# Reading a nanobody interface on a Shewanella monooxygenase

The target is a putative quinol monooxygenase from Shewanella, possibly a single domain of it: MPKILLTGYIQFPQNTSDEDLACIRAELAIHSQLTLNEVGCIRFKVAQNIIDPLRFDVEETFIDKAAFECHQQRVKHSNWCKVSQSASRHYSTSEI

The starting nanobody, numbered sequentially like the target: QVKLQESGGGLVQPGESLTLSCAVSVRLSDILVMGWYRQAPGKQREMVASIAREGYTYYLDSVKGRFTVSRDNTKNTVKLQMNSLKPEDTAIYYCNAVLEEGGPYKSYWGQGTQVTVSS

Backbone model:
């Protein structure tokens, strides 16, 4: 089974307040902890962009498609999904 | 090398309290998030409580109001105060920390401490 690589970025709207952004960063930290502790997660990083604080650069690798889909199901019901629902997502997914 | 050491587990009666501590070998300010997971026999490991570097806390629904996660930057420890313990809280409790180390984030685990709530 091929590994799944997800790369890209998450873009928050320009009207996102500093208080909202602090909450987003805190929930992202929790989300990162949960993702890294999923059995099939090989690599994970979602980091605030140095130039644009409303952009978060994404790099994730999962051992197979089943692990990736399991991750997506957890995210659907997560606090991260709730606090980040205003963002647009710009991803590329590939098999490696 | 990041090292995590849990302490404070034990055997208690229902309704009693325990405090778990996790000592870390790095400054808490260098850790993105720390928290507590637990695993009961035959079950998957589940997140119980976490505290982000910014101070936000998160709890498993079944422990809200009974458990409190906190940190002491002076002592480089994260604590879990567990009140009103129930038999279903019986598990091995693990401390976990997530750091950025110049690349993908890395997760570190302690060895675990047993909490047993007798029925």
């Amino acid at each position: 089974m091929p590994k799944i690589l997800l790369t890209g970025y998450i873009q928050f709207p320009q009207n996102t307040s500093d208080e909202d952004l602090a909450c987003i960063r805190a929930e992202l930290a929790i989300h990162s902890q949960l993702t890294l502790n999923e059995v099939g997660c090989i690599r994970f990083k979602v980091a605030q962009n140095i130039i644009d604080p409303l952009r978060f650069d994404v790099e994730e690798t999962f051992i197979d498609k089943a692990a990736f889909e399991c991750h997506q199901q957890r995210v659907k019901h997560s606090n991260w999904c709730k606090v980040s629902q205003s963002a647009s997502r710009h991803y590329s997914t590939s098999e490696i | 090398q990041v090292k995590l050491q849990e302490s404070g587990g034990g055997l208690v009666q229902p309704g009693e309290s325990l405090t778990l501590s996790c000592a870390v070998s790095v400054r808490l300010s260098d850790i993105l998030v720390m928290g507590w997971y637990r695993q009961a026999p035959g079950k998957q490991r589940e997140m119980v409580a976490s505290i982000a570097r910014e101070g936000y806390t998160y709890y498993l629904d079944s422990v809200k109001g009974r458990f409190t996660v906190s940190r002491d930057n002076t002592k480089n420890t994260v604590k879990l105060q567990m009140n009103s313990l129930k038999p279903e809280d019986t598990a091995i409790y693990y401390c976990n920390a997530v750091l950025e180390e110049g690349g993908p984030y890395k997760s570190y685990w302690g060895q675990g401490t047993q909490v047993t709530v007798s029925s």

All structures and binding effects here are model predictions, and experiments might show something different.

## The CDR loops along the target's helix and strand

Asn96Thr with Pro104Gln, both in CDR3, is predicted to be severely damaging. In the starting nanobody, Asn96 hydrogen-bonds to the target's helical Gln33 and Asn37, while Pro104 rests against the target's Arg43 on a strand. The variant has no reliable pose. Threonine may be too short to bridge both amides, but either mutation could be responsible.

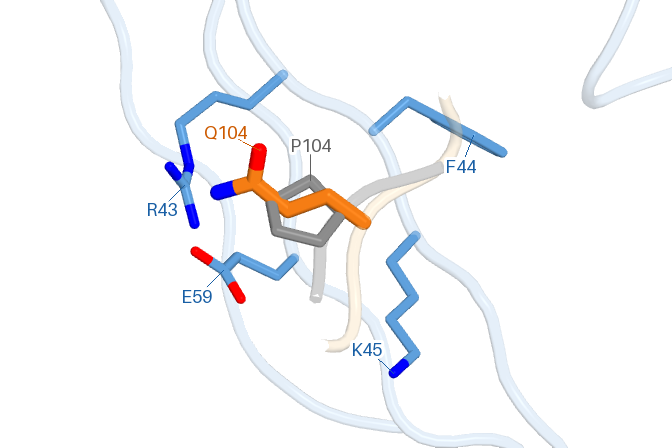
Pro104Gln, overlaid on the earlier pose near target Arg43, Phe44, Lys45 and Glu59, with the old side chain gray, the new one orange and the target blue. In every panel, a dashed line is a polar contact in that particular model; the discussion ignores those that don't recur across predictions.

Tyr58Met with Glu100Tyr is far inferior by the score. The mutations remove a CDR2 ring that lies against the target's Ile30 and a CDR3 charge that forms a salt bridge with the target's Lys45. No convincing complex emerges, so the two losses cannot be weighed separately.

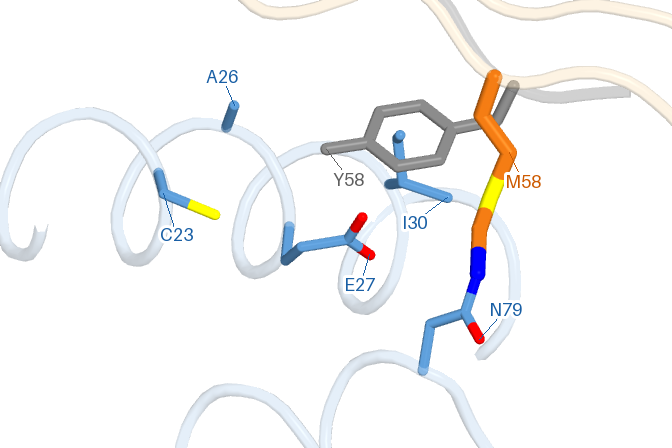
Tyr58Met beside target Ala26, Glu27, Ile30 and Asn79.

Val33Trp in CDR1, paired with Tyr58Arg, is also predicted to be very damaging. The binder's small Val33 fits against the target's Ala29 and Gln33, where tryptophan may be too bulky. Arginine, meanwhile, puts a charge where a ring covered the target's Ile30. Both explanations are guesses, as the placement is uncertain.

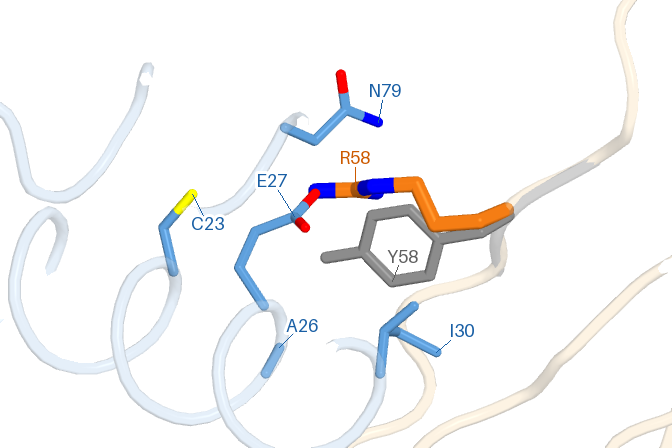
Tyr58Arg, overlaid on the earlier pose near target Glu27, Ile30 and Asn79.

Tyr58Phe with Gly103Glu is predicted to be tolerated, with essentially no change. Phenylalanine keeps the contact with the target's Ile30, suggesting that the hydroxyl is dispensable. Glu103 only grazes the target's Lys45, losing the backbone hydrogen bond that glycine made, and the binder's Tyr105 stops packing against the target's Phe44. The starting nanobody remains the best design so far.

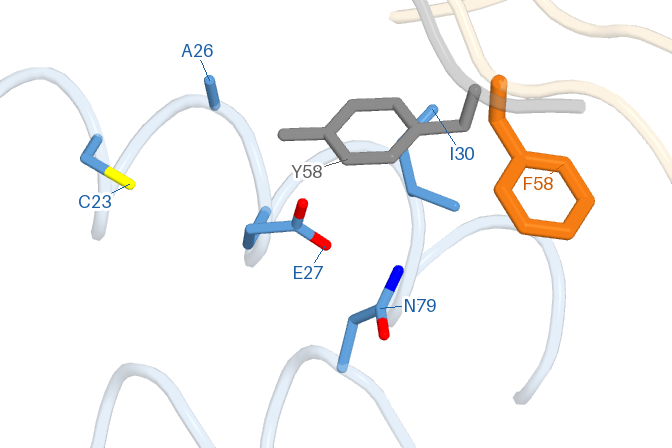
Tyr58Phe beside target Glu27, Ile30 and Asn79.

Tyr58His with Tyr105Leu is superior by the score, and both mutations carry forward. Histidine still covers the target's Ile30, and its polar ring adds hydrogen bonds to the target's Glu27 and Asn79. Leu105 gives up tyrosine's contacts with the target's Ser32, Lys45 and Val46, but keeps the packing and backbone hydrogen bond with Phe44. The new hydrogen bonds may explain the gain, though neither mutation is tested alone.

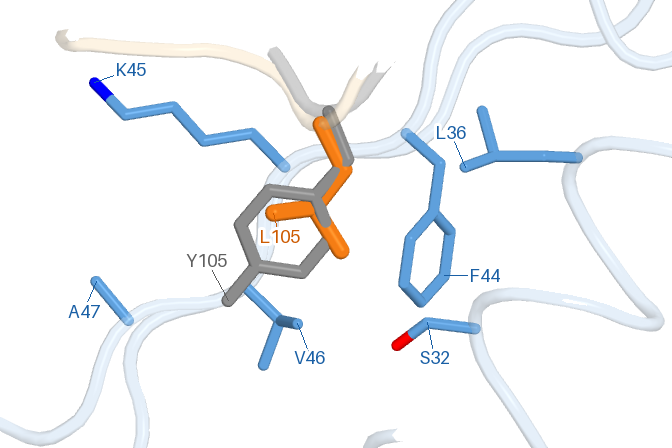
Tyr105Leu among target Ser32, Leu36, Phe44, Lys45 and Val46.

## CDR3 and CDR1 side chains

Pro104Phe with Ser107Asn is predicted to be strongly damaging. Besides replacing the proline next to the target's Arg43, this variant enlarges a serine that sits against the target's Leu36 and hydrogen-bonds to its Asn37. Asparagine might not fit that space, but there is no dependable pose to check.

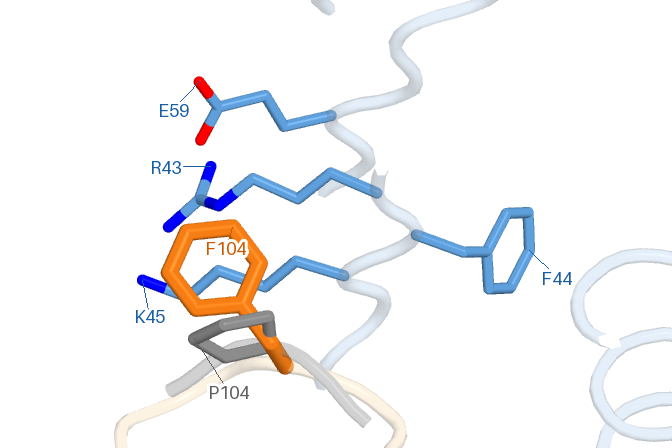
Pro104Phe, overlaid on the earlier pose near target Arg43, Lys45 and Glu59.

Val33Pro with Glu101Thr comes out far inferior by the score. In the best design so far, Val33 touches the target's Ala29, Ile30 and Gln33, whereas Glu101 in CDR3 has no lasting contact. The variant cannot be placed with confidence, and the old contacts do not reveal why.

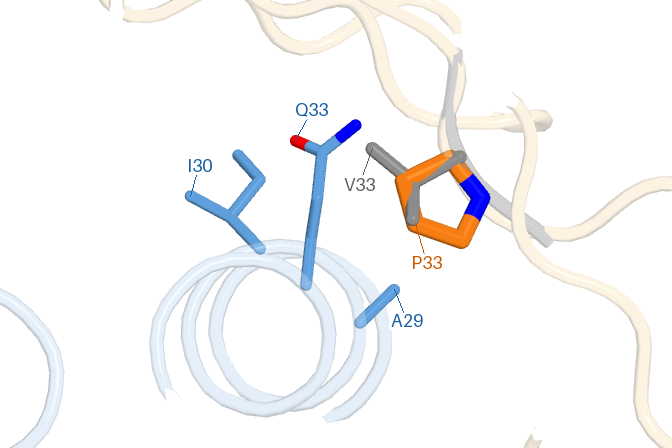
Val33Pro, overlaid on the earlier pose near target Ala29, Ile30 and Gln33.

Val33Pro with Pro104Phe is predicted to be advantageous and becomes the best design so far. Pro33 lets go of the target's Ile30 but stays against its Ala29 and Gln33. Phe104 extends from the target's Arg43 to Lys45 and Glu59, whose long side chains can offer a ring a broad surface. Elsewhere, the binder's Met47 gains contacts with the target's Ile30 and Gln33, and its Tyr56 gains a hydrogen bond to the target's Glu27.

Both mutations have just appeared in much poorer variants. That casts suspicion on their earlier partners, Ser107Asn and Glu101Thr, although Pro33 and Phe104 may instead depend on each other.

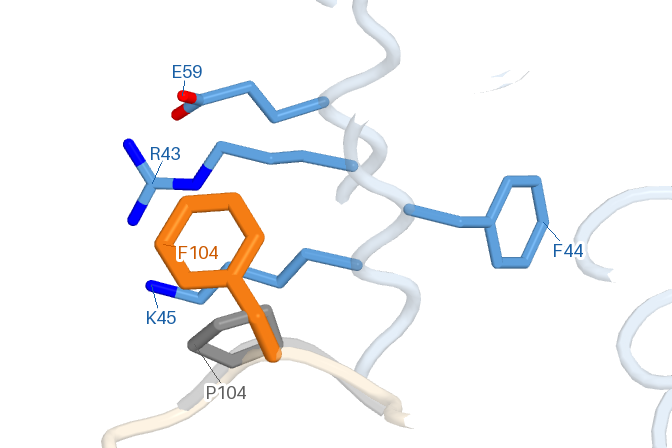
Pro104Phe beside target Arg43, Phe44, Lys45 and Glu59.

For Asn96Asp with Leu105Gly, the predicted damage is large, and no clear pose remains. Aspartate cannot donate hydrogen bonds as asparagine does, which may upset the pairing with the target's Gln33 and Asn37. Glycine removes the side chain resting on the target's Phe44 and could loosen the backbone bonded to it.

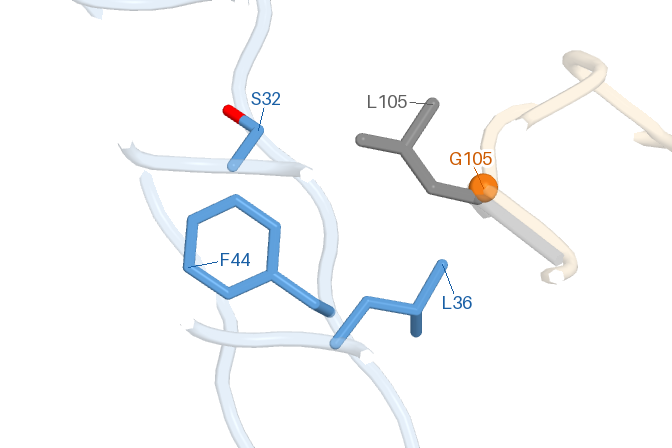
Leu105Gly, overlaid on the earlier pose near target Ser32, Leu36 and Phe44.

## CDR2 and its neighbors on the helix

Met34Glu with Arg53Asn is superior by the score, so both mutations are kept. In CDR1, Glu34 only brushes the target's Gln33, just as methionine did. In CDR2, Asn53 settles against the target's Ala26, where arginine had no stable contact. A short, neutral side chain may suit this spot near the target's Arg25, but the credit belongs to the pair.

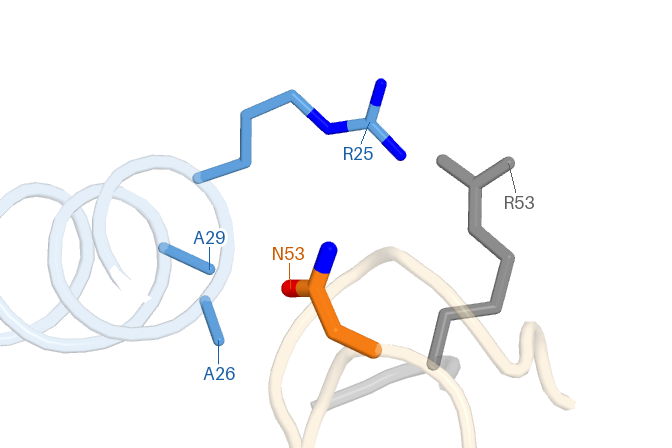
Arg53Asn beside target Arg25, Ala26 and Ala29.

Tyr56His with Ser107Ile is predicted to be highly damaging. Tyr56 spans the target's Ala26, Glu27 and Ile30 and hydrogen-bonds to Glu27, but the smaller histidine reaches only Ala26. Ile107 still touches the target's Leu36 but has no hydroxyl for the target's Asn37. The binder's Tyr37 and Asn96 also lose their hydrogen bonds to that asparagine, suggesting that this polar cluster is easily disturbed.

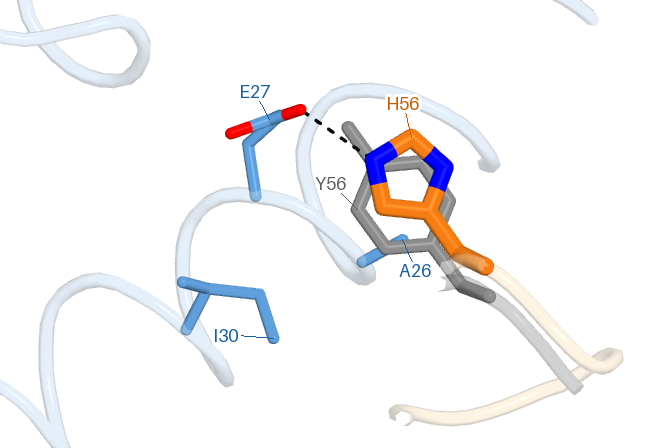
Tyr56His beside target Ala26, Glu27 and Ile30.

Pro33Gln with Tyr56Arg is inferior by the score, and by a wide margin. Glutamine replaces the compact ring against the target's Ala29 and Gln33. Arginine could in principle pair with the target's Glu27, but it may not reproduce tyrosine's flat contact with Ala26 and Ile30. No trustworthy pose is available to settle this.

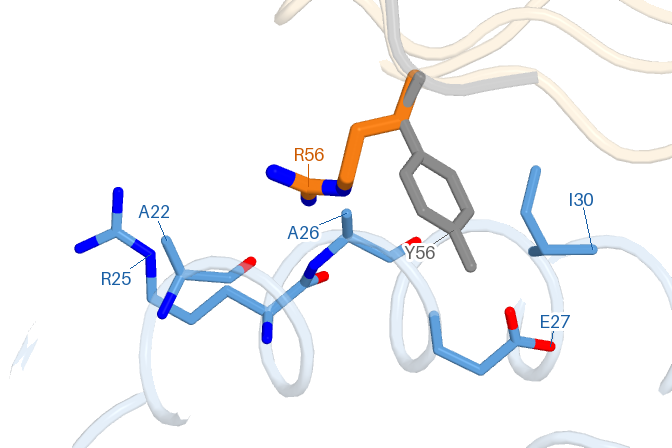
Tyr56Arg, overlaid on the earlier pose near target Arg25, Ala26, Glu27 and Ile30.

## Around the target's Phe44 and Gln33

Ile31Leu with Leu105Glu is predicted to be damaging. Either residue at CDR1 position 31 makes only faint contact with the target's Ala29. Glu105, however, loses both the packing and the backbone hydrogen bond with the target's Phe44, merely skimming its Ser32 and Leu36. The binder's Ser107 also slips off Leu36. A charge on this hydrophobic patch is the likelier cause.

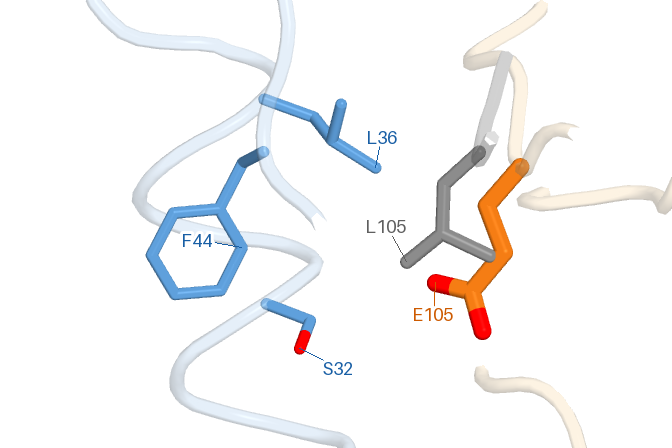
Leu105Glu among target Ser32, Leu36 and Phe44.

Tyr56Gln with Asn96Ile is far inferior by the score and yields no credible pose. Glutamine lacks the ring that covers the target's Ala26, Glu27 and Ile30, and isoleucine's side chain cannot hydrogen-bond to the target's Gln33 or Asn37. Either loss might be enough.

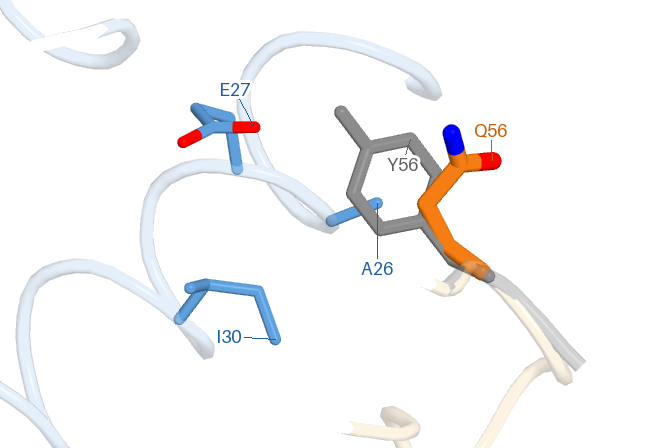
Tyr56Gln, overlaid on the earlier pose near target Ala26, Glu27 and Ile30.

Asn96Asp with Leu105Phe is predicted to do severe damage, again leaving the placement unresolved. Phenylalanine seems a reasonable neighbor for the target's Phe44, since tyrosine once sat there. Suspicion therefore leans toward aspartate facing the target's Gln33 and Asn37, as it appears in two very poor variants with different partners.

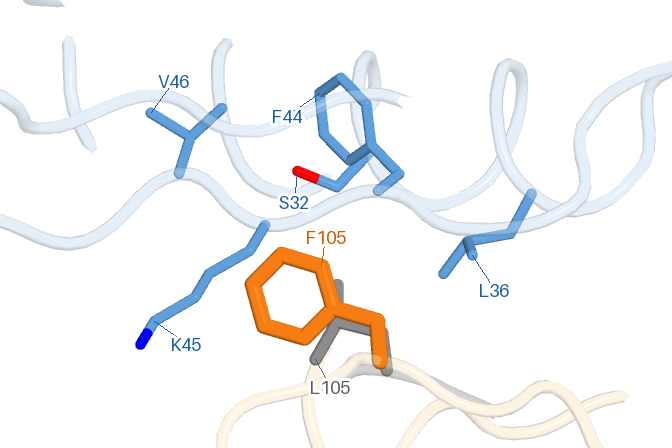
Leu105Phe, overlaid on the earlier pose near target Leu36, Phe44 and Lys45.

## CDR1 and CDR2 around the target's Ile30

Pro33Ile with His58Tyr is markedly inferior by the score. Ile33 keeps proline's contacts and adds the target's Ile30. Tyr58 touches Ile30 too, which is by now histidine's only steady contact. Nearby, though, the binder's Asn53 leaves the target's Ala26, and Tyr56 loses both Ile30 and its hydrogen bond to Glu27. The larger side chains may displace CDR2, costing more than they add.

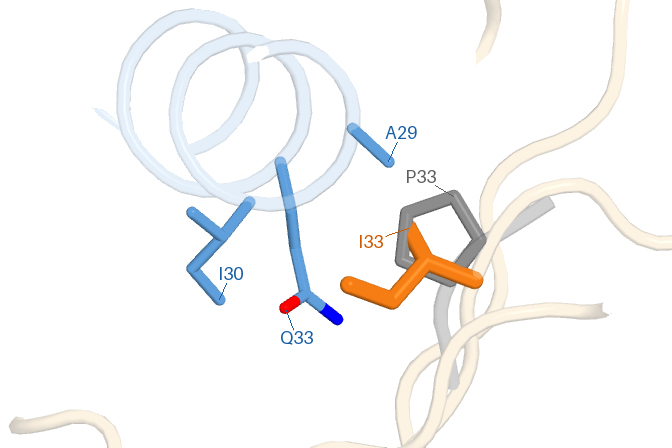
Pro33Ile beside target Ala29, Ile30 and Gln33.

Pro33Val with Asn53Arg is predicted to be very damaging. These mutations restore two starting residues, replacing proline against the target's Ala29 and Gln33 and asparagine against its Ala26. No firm pose results, even though valine and arginine coexist in earlier designs. The contacts do not explain this, and their effect may depend on the other mutations now present.

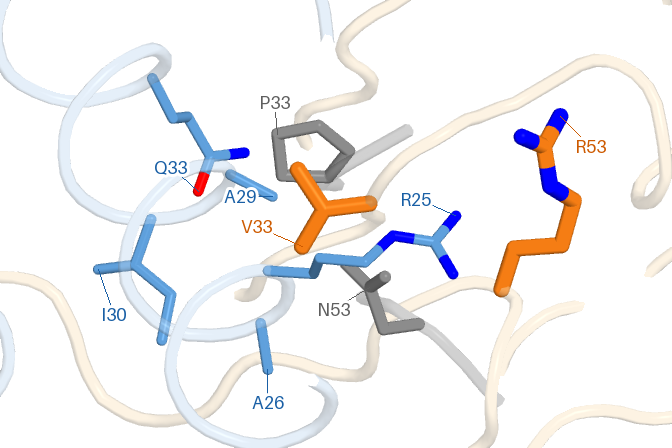
Pro33Val and Asn53Arg near target Arg25, Ala26, Ala29, Ile30 and Gln33.

## What this target wants from a binder

The best design overall carries Val33Pro, Met34Glu, Arg53Asn, Tyr58His, Pro104Phe and Tyr105Leu. It is far superior to the start by the score, and its interface is predicted with confidence.

Its sequence: QVKLQESGGGLVQPGESLTLSCAVSVRLSDILPEGWYRQAPGKQREMVASIANEGYTHYLDSVKGRFTVSRDNTKNTVKLQMNSLKPEDTAIYYCNAVLEEGGFLKSYWGQGTQVTVSS

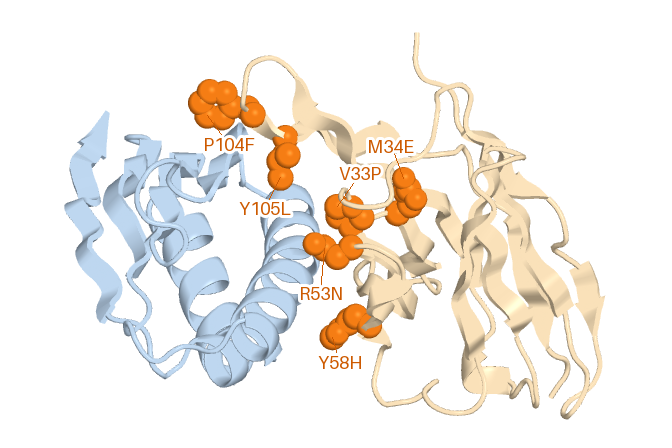
The final complex, with the target pale blue, the binder pale orange and the side chains that differ from the start as orange spheres.

The predictions favor a polar center around the target's Gln33 and Asn37. The binder's Asn96 hydrogen-bonds to both, Ser50 to Gln33, and Tyr37 and Ser107 to Asn37. The binder's Met47, Val98 and Trp109 pack around this cluster.

Along the helix from the target's Ala26 to Ile30, they favor a compact Pro33, a short, neutral Asn53, a Tyr56 that reaches the target's Glu27, and a ring at position 58, histidine in the best design. On the strand, they favor an aromatic Phe104 across the target's Arg43, Lys45 and Glu59, and a hydrophobic Leu105 whose backbone pairs with the target's Phe44.

The changes to avoid are replacing the binder's Asn96 or Tyr56, enlarging Ser107, putting a bulky residue at position 33, and placing glycine or a negative charge at position 105. Because every variant changes two residues, these preferences are inferences, and they may hold only in the combinations modelled here.